Interviewer: The target is sporulation protein SsgA from Amycolatopsis: MSEYVLPPSGPGGGAGYSTCSHPMDFAVLCVVNGRAEVRGHFSYDSRDPYTVRAFFAQGEDDFVEWVFGRDLLADGLLRPAGHGDIRIRPSSDDHALIVIELTSPFGTAVLAAPRQALEEFLACAAEIVPFGEEHRLLDWDSELERLLAGER

The starting nanobody, numbered sequentially along its chain, is: QVQLVESGGGLVQAGGSLRLSCAASRRLSDLSTVAWFRQAPGKEREFVAKINIAISYTTYGDSVKGRFTISRDNAEYLVYLQMDSLKPEDTAVYYCAASSSISSSYYPESYDYWGQGTQVTVSS

Predicted complex (target, then binder):
């Protein structure tokens, strides 16, 4: 085993936790600088079971990270989801695409992601922590920590 | 408003099989989770299986895992429960339930829509 290899997609992890990763290319739908595609990946970590992380390339070795709800991503595969900085919906033009709209103080980016890659990613994450069962991982550990800390 | 109608219940001998169907009045993509529950006389409703519509991910109760399979049809209106290796303990009224929430849990309170139920009786 060499120093490291980032898994291209699928499960990973370490002692006491599990992860899923899935690389994908995003099409830029609201092109301002002429870029047509952005490379990136989605990541899930069982230590933060309610969230997913999307990474979008800014340069060759640099990624911008967006953090949002796993439920929001899954809902966005079926119907428009979100109302703030992150909005996700099926593409009206191409069922194979999911539109991800990201809003910051500097503007809005509109990206299209492959539906199948998002489905594979979410299925991997659901194998680790089923939808609706996230509280069992956090409530048990958090409650114990609070009880121990509160006695001190 | 979503209407759910179960069918396929009946009498079967132990070790036998049945397939239940749940017909939805709307496309399954208008829902997020579809589940089967069951209720034996004098007992509370028990979670049997659920399917996440977005990714077709399935979850099973411990008492039925390995024997029952939840699935959906390609036409997006039907959800099935294939029940194999049936035991007398599986005797119950089986209910189809659905929610617009992806995070619907093992509890009946997480579900917005319910069918009328179909009786399954497993004789020894």
């Amino acid at each position: 085993m060499s120093e490291y290899v980032l898994p291209p997609s699928g499960p990973g992890g370490g002692a006491g936790y599990s992860t899923c990763s899935h690389p994908m290319d995003f099409a830029v739908l609201c092109v301002v600088n002429g870029r047509a595609e952005v490379r990136g990946h989605f990541s899930y970590d069982s230590r933060d079971p309610y969230t997913v992380r999307a990474f979008f390339a800014q340069g060759e070795d640099d990624f911008v990270e967006w953090v949002f709800g796993r439920d929001l991503l899954a809902d966005g595969l079926l119907r428009p989801a979100g109302h703030g900085d992150i909005r996700i919906r099926p593409s009206s033009d191409d069922h194979a695409l999911i539109v991800i709209e990201l809003t910051s103080p500097f503007g809005t980016a509109v990206l299209a992601a492959p539906r199948q890659a998002l489905e594979e990613f979410l299925a991997c994450a659901a194998e680790i922590v089923p939808f609706g069962e996230e509280h069992r991982l956090l409530d048990w550990d958090s409650e114990l920590e609070r009880l121990l800390a509160g006695e001190r | 408003q979503v209407q759910l109608v179960e069918s396929g219940g009946g009498l079967v001998q132990a070790g036998g099989s049945l397939r239940l169907s749940c017909a939805a009045s709307r496309r399954l993509s208008d829902l997020s989770t579809v589940a089967w529950f069951r209720q034996a006389p004098g007992k509370e409703r028990e979670f049997v299986a659920k399917i996440n519509i977005a990714i077709s991910y399935t979850t099973y109760g411990d008492s039925v895992k390995g024997r029952f399979t939840i699935s959906r049809d390609n036409a997006e209106y039907l959800v099935y429960l294939q029940m194999d290796s049936l035991k007398p303990e599986d005797t119950a009224v089986y209910y189809c339930a659905a929610s617009s929430s992806i995070s619907s849990s093992y509890y009946p309170e997480s579900y917005d829509y319910w069918g009328q139920g179909t009786q399954v009786t497993v004789s020894s």

Where do they meet?

Designer: All structures and binding effects here are computed, not measured. The binder's CDR1 hydrogen-bonds to target R79. CDR2 lies against helical residues L77, L78 and E119 to E127, while CDR3 reaches D71, A74, F131, E133 and R136.

Interviewer: The starting design is our reference. What do Y57Q and S103D do?

Designer: Y57 in CDR2 rests on target A126 and E127 and bonds to A126's backbone. S103 in CDR3 hydrogen-bonds to D71. Predicted binding is weaker, with no reliable placement of the binder. Losing the ring or putting an acid beside D71 could each be responsible.

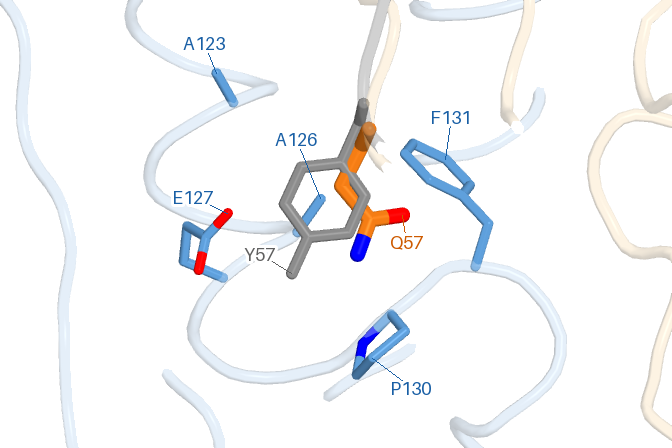
Y57Q near target A126 and E127, with the old side chain gray, the new one orange and target residues blue. Only one of the repeated predictions is pictured each time, with dashes for its possible hydrogen bonds; the discussion ignores those that don't recur across predictions.

Interviewer: And Y106T?

Designer: Y106 in CDR3 leans on target E133 and R136. Predicted binding is stronger, so this becomes the reference. Threonine only grazes those residues, and binder D30 and A54 lose contacts with R79 and L77. The contacts don't explain the gain, but the ring appears dispensable.

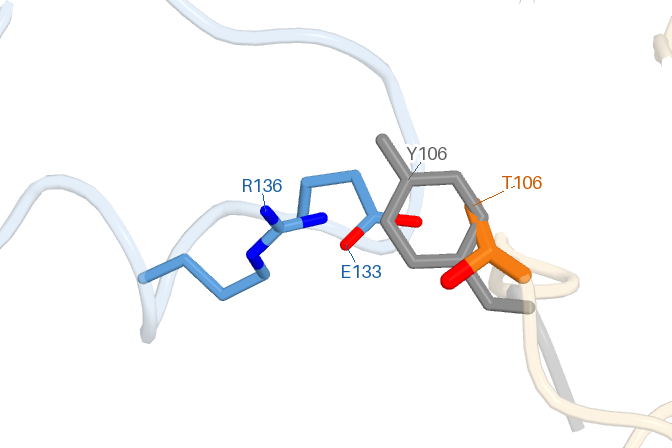
Y106T beside target E133 and R136.

Interviewer: What about I102F?

Designer: I102 in CDR3 sits against target D71, A74, D75 and F131. Predicted binding is much weaker, and no dependable pose emerges. Perhaps the loop, as it stands, cannot accommodate the larger ring.

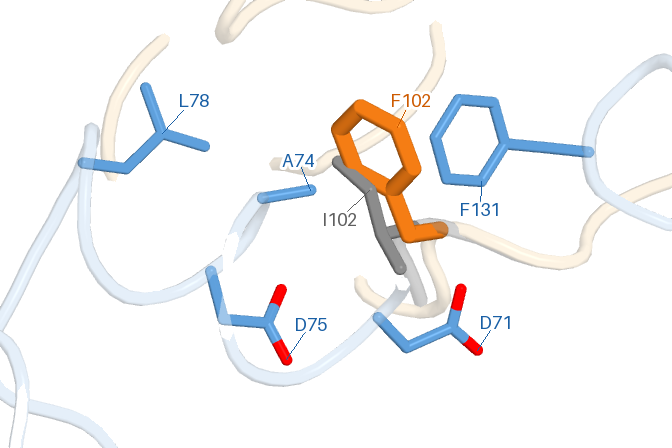
I102F among target D71, A74, D75 and F131.

Interviewer: Suppose I102H comes with S105K.

Designer: I102 has those same neighbors, and S105, also in CDR3, brushes target G132 and E133. The pair greatly weakens predicted binding. Histidine hydrogen-bonds to D75 but leaves D71, lysine meets G132 and H135, and binder Y57 loses a hydrogen bond to E127. The new polar bonds may poorly repay burying a polar ring, though lysine could also be the cause.

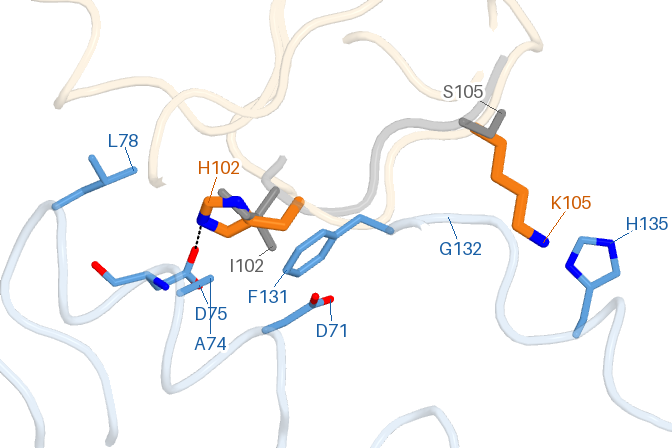
I102H and S105K with target D75, F131, G132 and H135.

Interviewer: How do S104D and S105G fare?

Designer: Both serines skim the target loop, S104 at F131 and G132, S105 at G132 and E133. Predicted binding is far weaker, without a trustworthy pose. Aspartate near acidic E133 may be unfavorable, but the edits aren't separated.

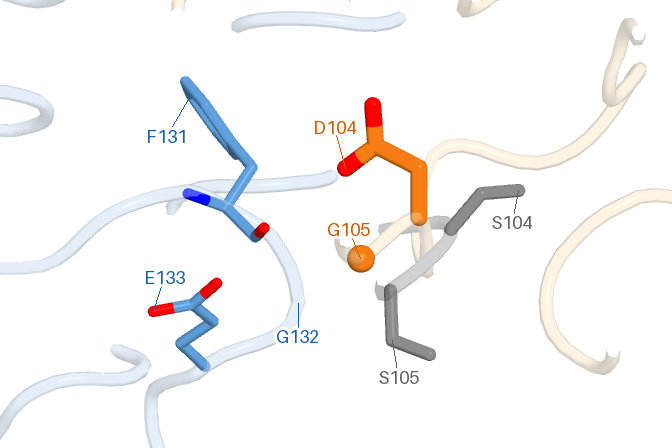
S104D and S105G by target F131, G132 and E133.

Interviewer: And S29Y with Y57M?

Designer: S29 in CDR1 bonds through its backbone to target R79. Y57 lies on A126 and E127, hydrogen-bonding to the latter. Predicted binding is much weaker, and the binder's placement is uncertain. Methionine offers neither a flat ring nor a hydroxyl, although added bulk at 29 could also matter.

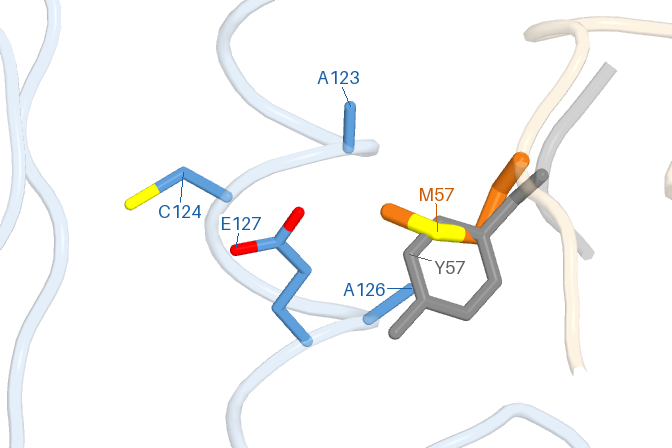
Y57M near target A123, A126 and E127.

Interviewer: What happens with I102P and S105G?

Designer: I102 contacts target D71, A74, D75 and F131, while S105 lightly touches G132 and E133. Predicted binding is stronger, and both edits enter the reference. Proline keeps isoleucine's partners, and glycine just grazes G132. Binder S29 and I53 now reach L78 and S32 bonds to D75, though Y57's bond to E127 goes. A stiffer position 102 and a freer 105 may reseat the loop.

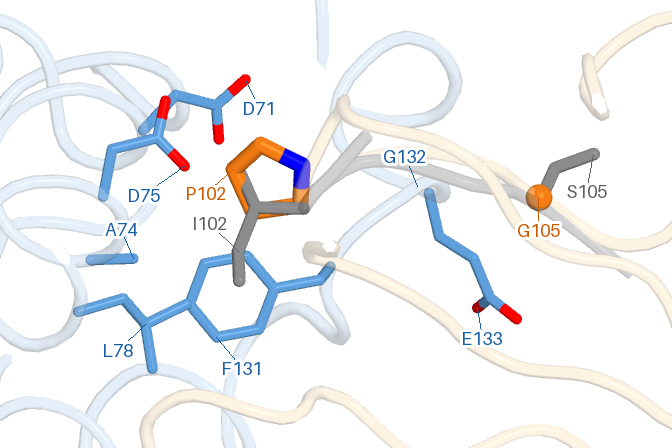
I102P and S105G with target A74, D75, F131 and G132.

Interviewer: What does S29R do?

Designer: S29 touches target L78 and makes its backbone bond to R79. Predicted binding is essentially unchanged, so the reference keeps serine. Arginine retains both interactions, plausibly because a backbone bond needs no particular side chain.

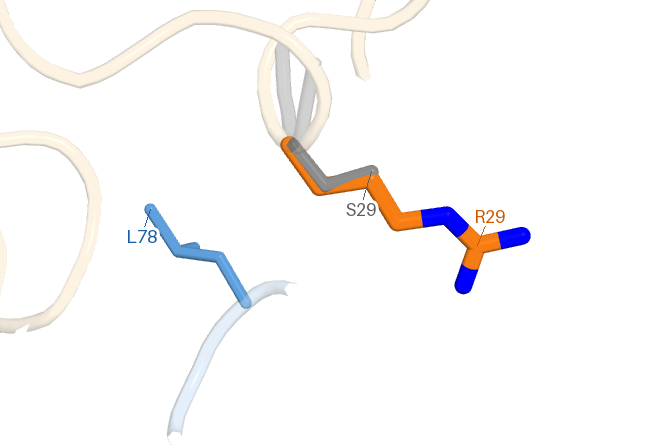
S29R beside target L78.

Interviewer: And I55Y together with Y57F?

Designer: I55 in CDR2 nestles against target E119, L122 and A123. Y57 covers A126 and E127 and bonds to A126's backbone. The pair makes predicted binding far weaker, leaving no credible pose. Tyrosine may crowd position 55, and phenylalanine removes the hydroxyl at 57.

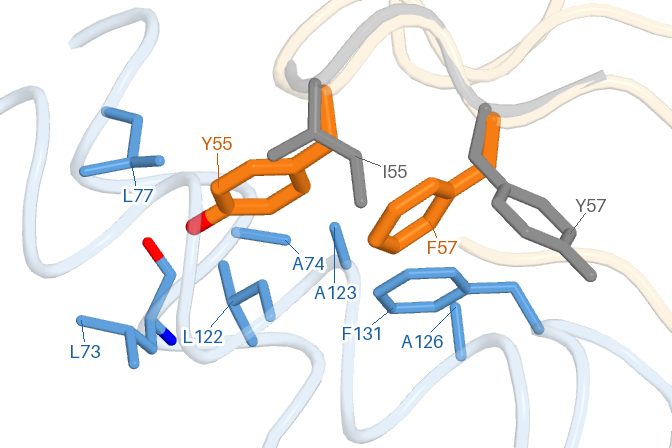
I55Y and Y57F, overlaid on the reference pose, near target L122, A123 and A126.

Interviewer: What about I55L alone?

Designer: I55 again starts against target E119, L122 and A123. Predicted binding is much weaker. Leucine trades A123 for F131, while binder N52 loses F131 and A54 loses A74. Since the two side chains are isomers, this spot seems to select for shape as well as hydrophobicity.

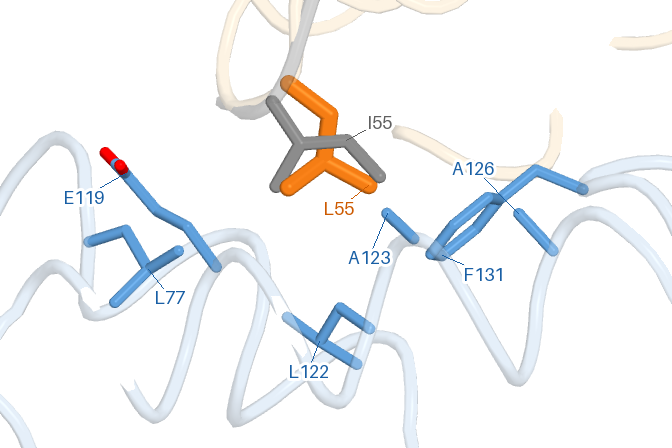
I55L among target E119, L122, A123 and F131.

Interviewer: How about S32A and P102T?

Designer: S32 in CDR1 hydrogen-bonds to target D75 and R79, and P102 contacts D71, A74, D75 and F131. Predicted binding is weaker. Alanine loses both bonds, while threonine bonds to D75 but gives up D71 and F131. Hydrogen bonds appear elsewhere, but binder S29 and I53 leave L78, and N52 leaves F131. The lost hydroxyl and reduced nonpolar contact are both plausible costs.

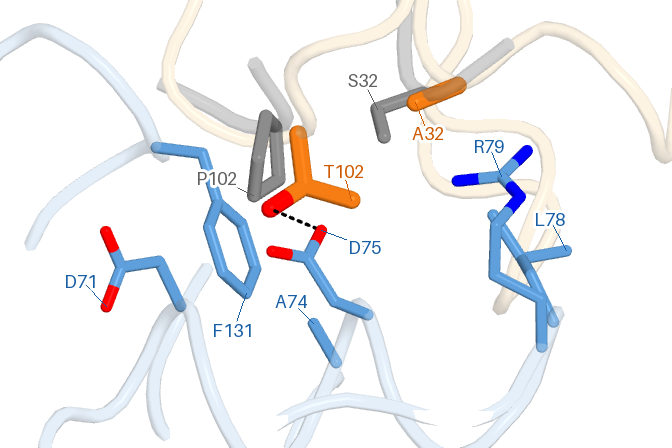
S32A and P102T with target D75, R79 and F131.

Interviewer: And T33I with P102F?

Designer: T33 in CDR1 has no lasting target contact, and P102 has the partners just described. Predicted binding is stronger, making this the reference. I33 makes no lasting contact either. F102 keeps proline's partners and adds L78 and a backbone-to-backbone bond with G132. Binder Y57 gains A123 and its E127 bond, while S29 loses L78, S32 loses D75 and N52 loses F131. Phenylalanine fared badly earlier, so I33, G105 or both probably help the binder accommodate it.

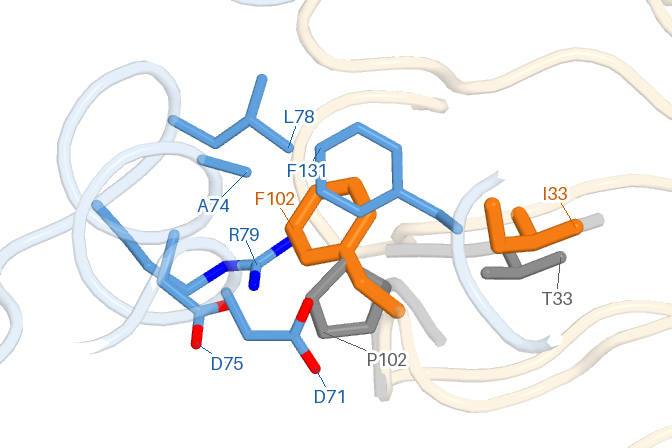
T33I and P102F with target A74, D75, L78 and F131.

Interviewer: What comes of L31Y and F102H?

Designer: L31 in CDR1 makes a backbone bond to target R79. F102 spans D71, A74, D75, L78 and F131 and bonds to G132. Predicted binding is far weaker. Y31 loses the R79 bond. Histidine bonds to D75 but loses D71, L78 and G132, while binder K50 loses its bond to F131's backbone and A54 leaves A74. Histidine may again be too polar, though tyrosine could share the cost.

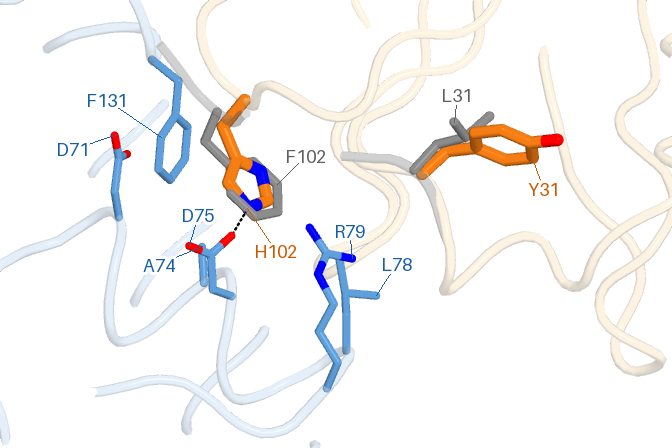
L31Y and F102H near target D75, L78, R79 and F131.

Interviewer: And L31F with S104T?

Designer: L31 holds that R79 bond, and S104 skims target F131 and G132. Predicted binding is weaker. Both replacements keep those contacts, yet F102 loses D71 and its G132 bond, and Y57 loses A123. Extra bulk at either position may shift neighboring residues.

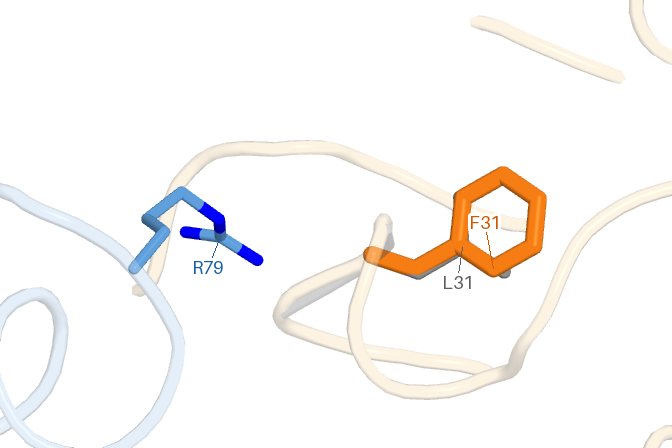
L31F beside target R79.

Interviewer: What about I55A and F102L?

Designer: I55 fits against target E119, L122 and A123, and F102 covers the patch between D71, L78 and F131. Predicted binding is much weaker, with no settled pose. Shrinking both side chains probably leaves these surfaces underfilled.

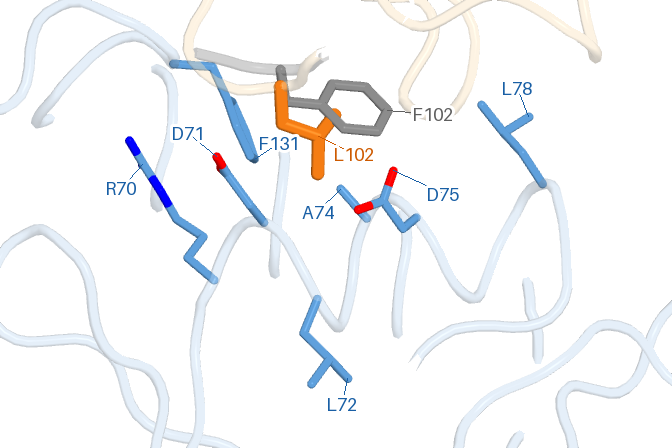
F102L, overlaid on the reference pose, near target A74, L78 and F131.

Interviewer: And S32R with F102R?

Designer: S32 hydrogen-bonds to target R79, and F102 occupies that same patch. The result is far weaker predicted binding and no reliable pose. R32 may repel R79. R102 could pair with D71 or D75, but would bring charge against nonpolar A74, L78 and F131.

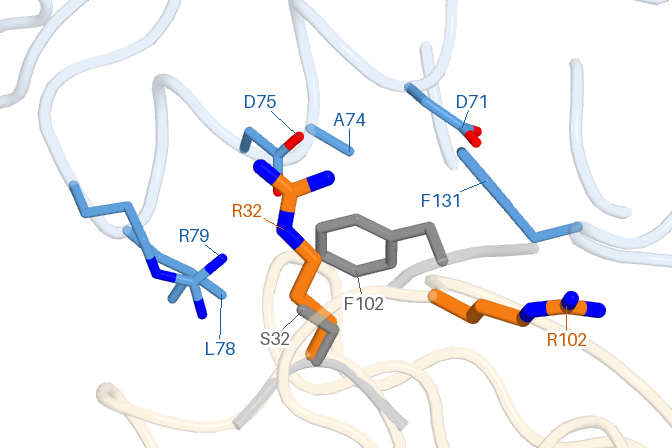
S32R and F102R near target D71, D75, R79 and F131.

Interviewer: How do K50Q and F102L fare?

Designer: K50 in CDR2 bonds to the backbone of target F131 and forms a salt bridge with E133. F102 covers its patch and bonds to G132. Predicted binding is much weaker. Glutamine makes no lasting contact. Leucine keeps D71, F131 and the G132 bond but loses A74, D75 and L78, while binder Y107 gains a bond to R136. Both the missing charge and the reduced coverage could contribute.

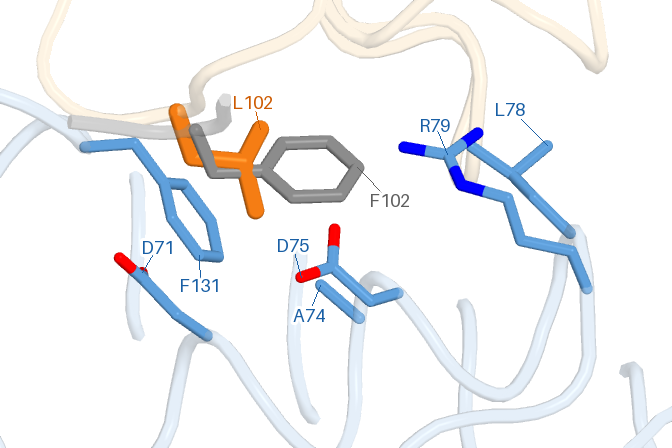
F102L among target D71, A74, L78 and F131.

Interviewer: And D30Y with F102M?

Designer: D30 in CDR1 only brushes target R79, while F102's contacts include L78 and G132. Predicted binding is weaker. Y30 likewise brushes R79, and binder S100 gains a backbone bond to it. Methionine keeps D71, A74, D75 and F131 but loses L78 and the G132 bond. A flexible chain may fill this patch less well than a ring, though Y30's effect isn't isolated.

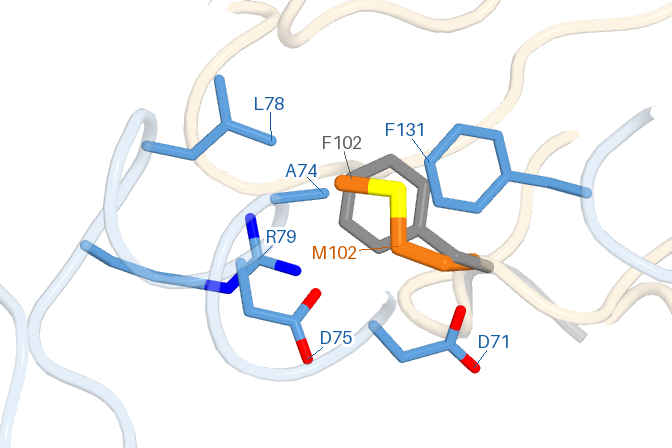
F102M among target D71, A74, D75, L78 and F131.

Interviewer: Which design comes out best overall?

Designer: The reference from the T33I and P102F step, with a confidently modelled interface and much stronger predicted binding than the start. It carries T33I, I102F, S105G and Y106T: QVQLVESGGGLVQAGGSLRLSCAASRRLSDLSIVAWFRQAPGKEREFVAKINIAISYTTYGDSVKGRFTISRDNAEYLVYLQMDSLKPEDTAVYYCAASSSFSSGTYPESYDYWGQGTQVTVSS

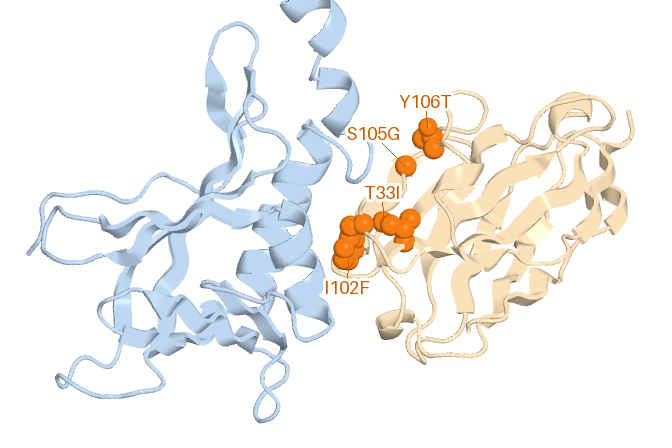
The whole final complex, with the target pale blue, the binder pale orange and side chains that differ from the start as orange spheres.

Interviewer: What does this target want from a binder?

Designer: The predictions favor nonpolar side chains shaped to its helices. At binder position 55, that means isoleucine against target L122 and A123, with I53 and A54 covering L78 and Y57 lying across A123 to E127. At 102, they favor phenylalanine against A74, L78 and F131, but only in the company of I33 and G105. Around these, they favor K50 pairing with E133, and S32 and the CDR1 backbone bonding to R79. Position 29 tolerates arginine, and 106 does better with threonine than tyrosine.

They argue against even leucine at 55. More tentatively, since the edits came in pairs, they argue against replacing K50, S32 or Y57, polar or charged residues at 102, rings at 31, and acids at 103 or 104.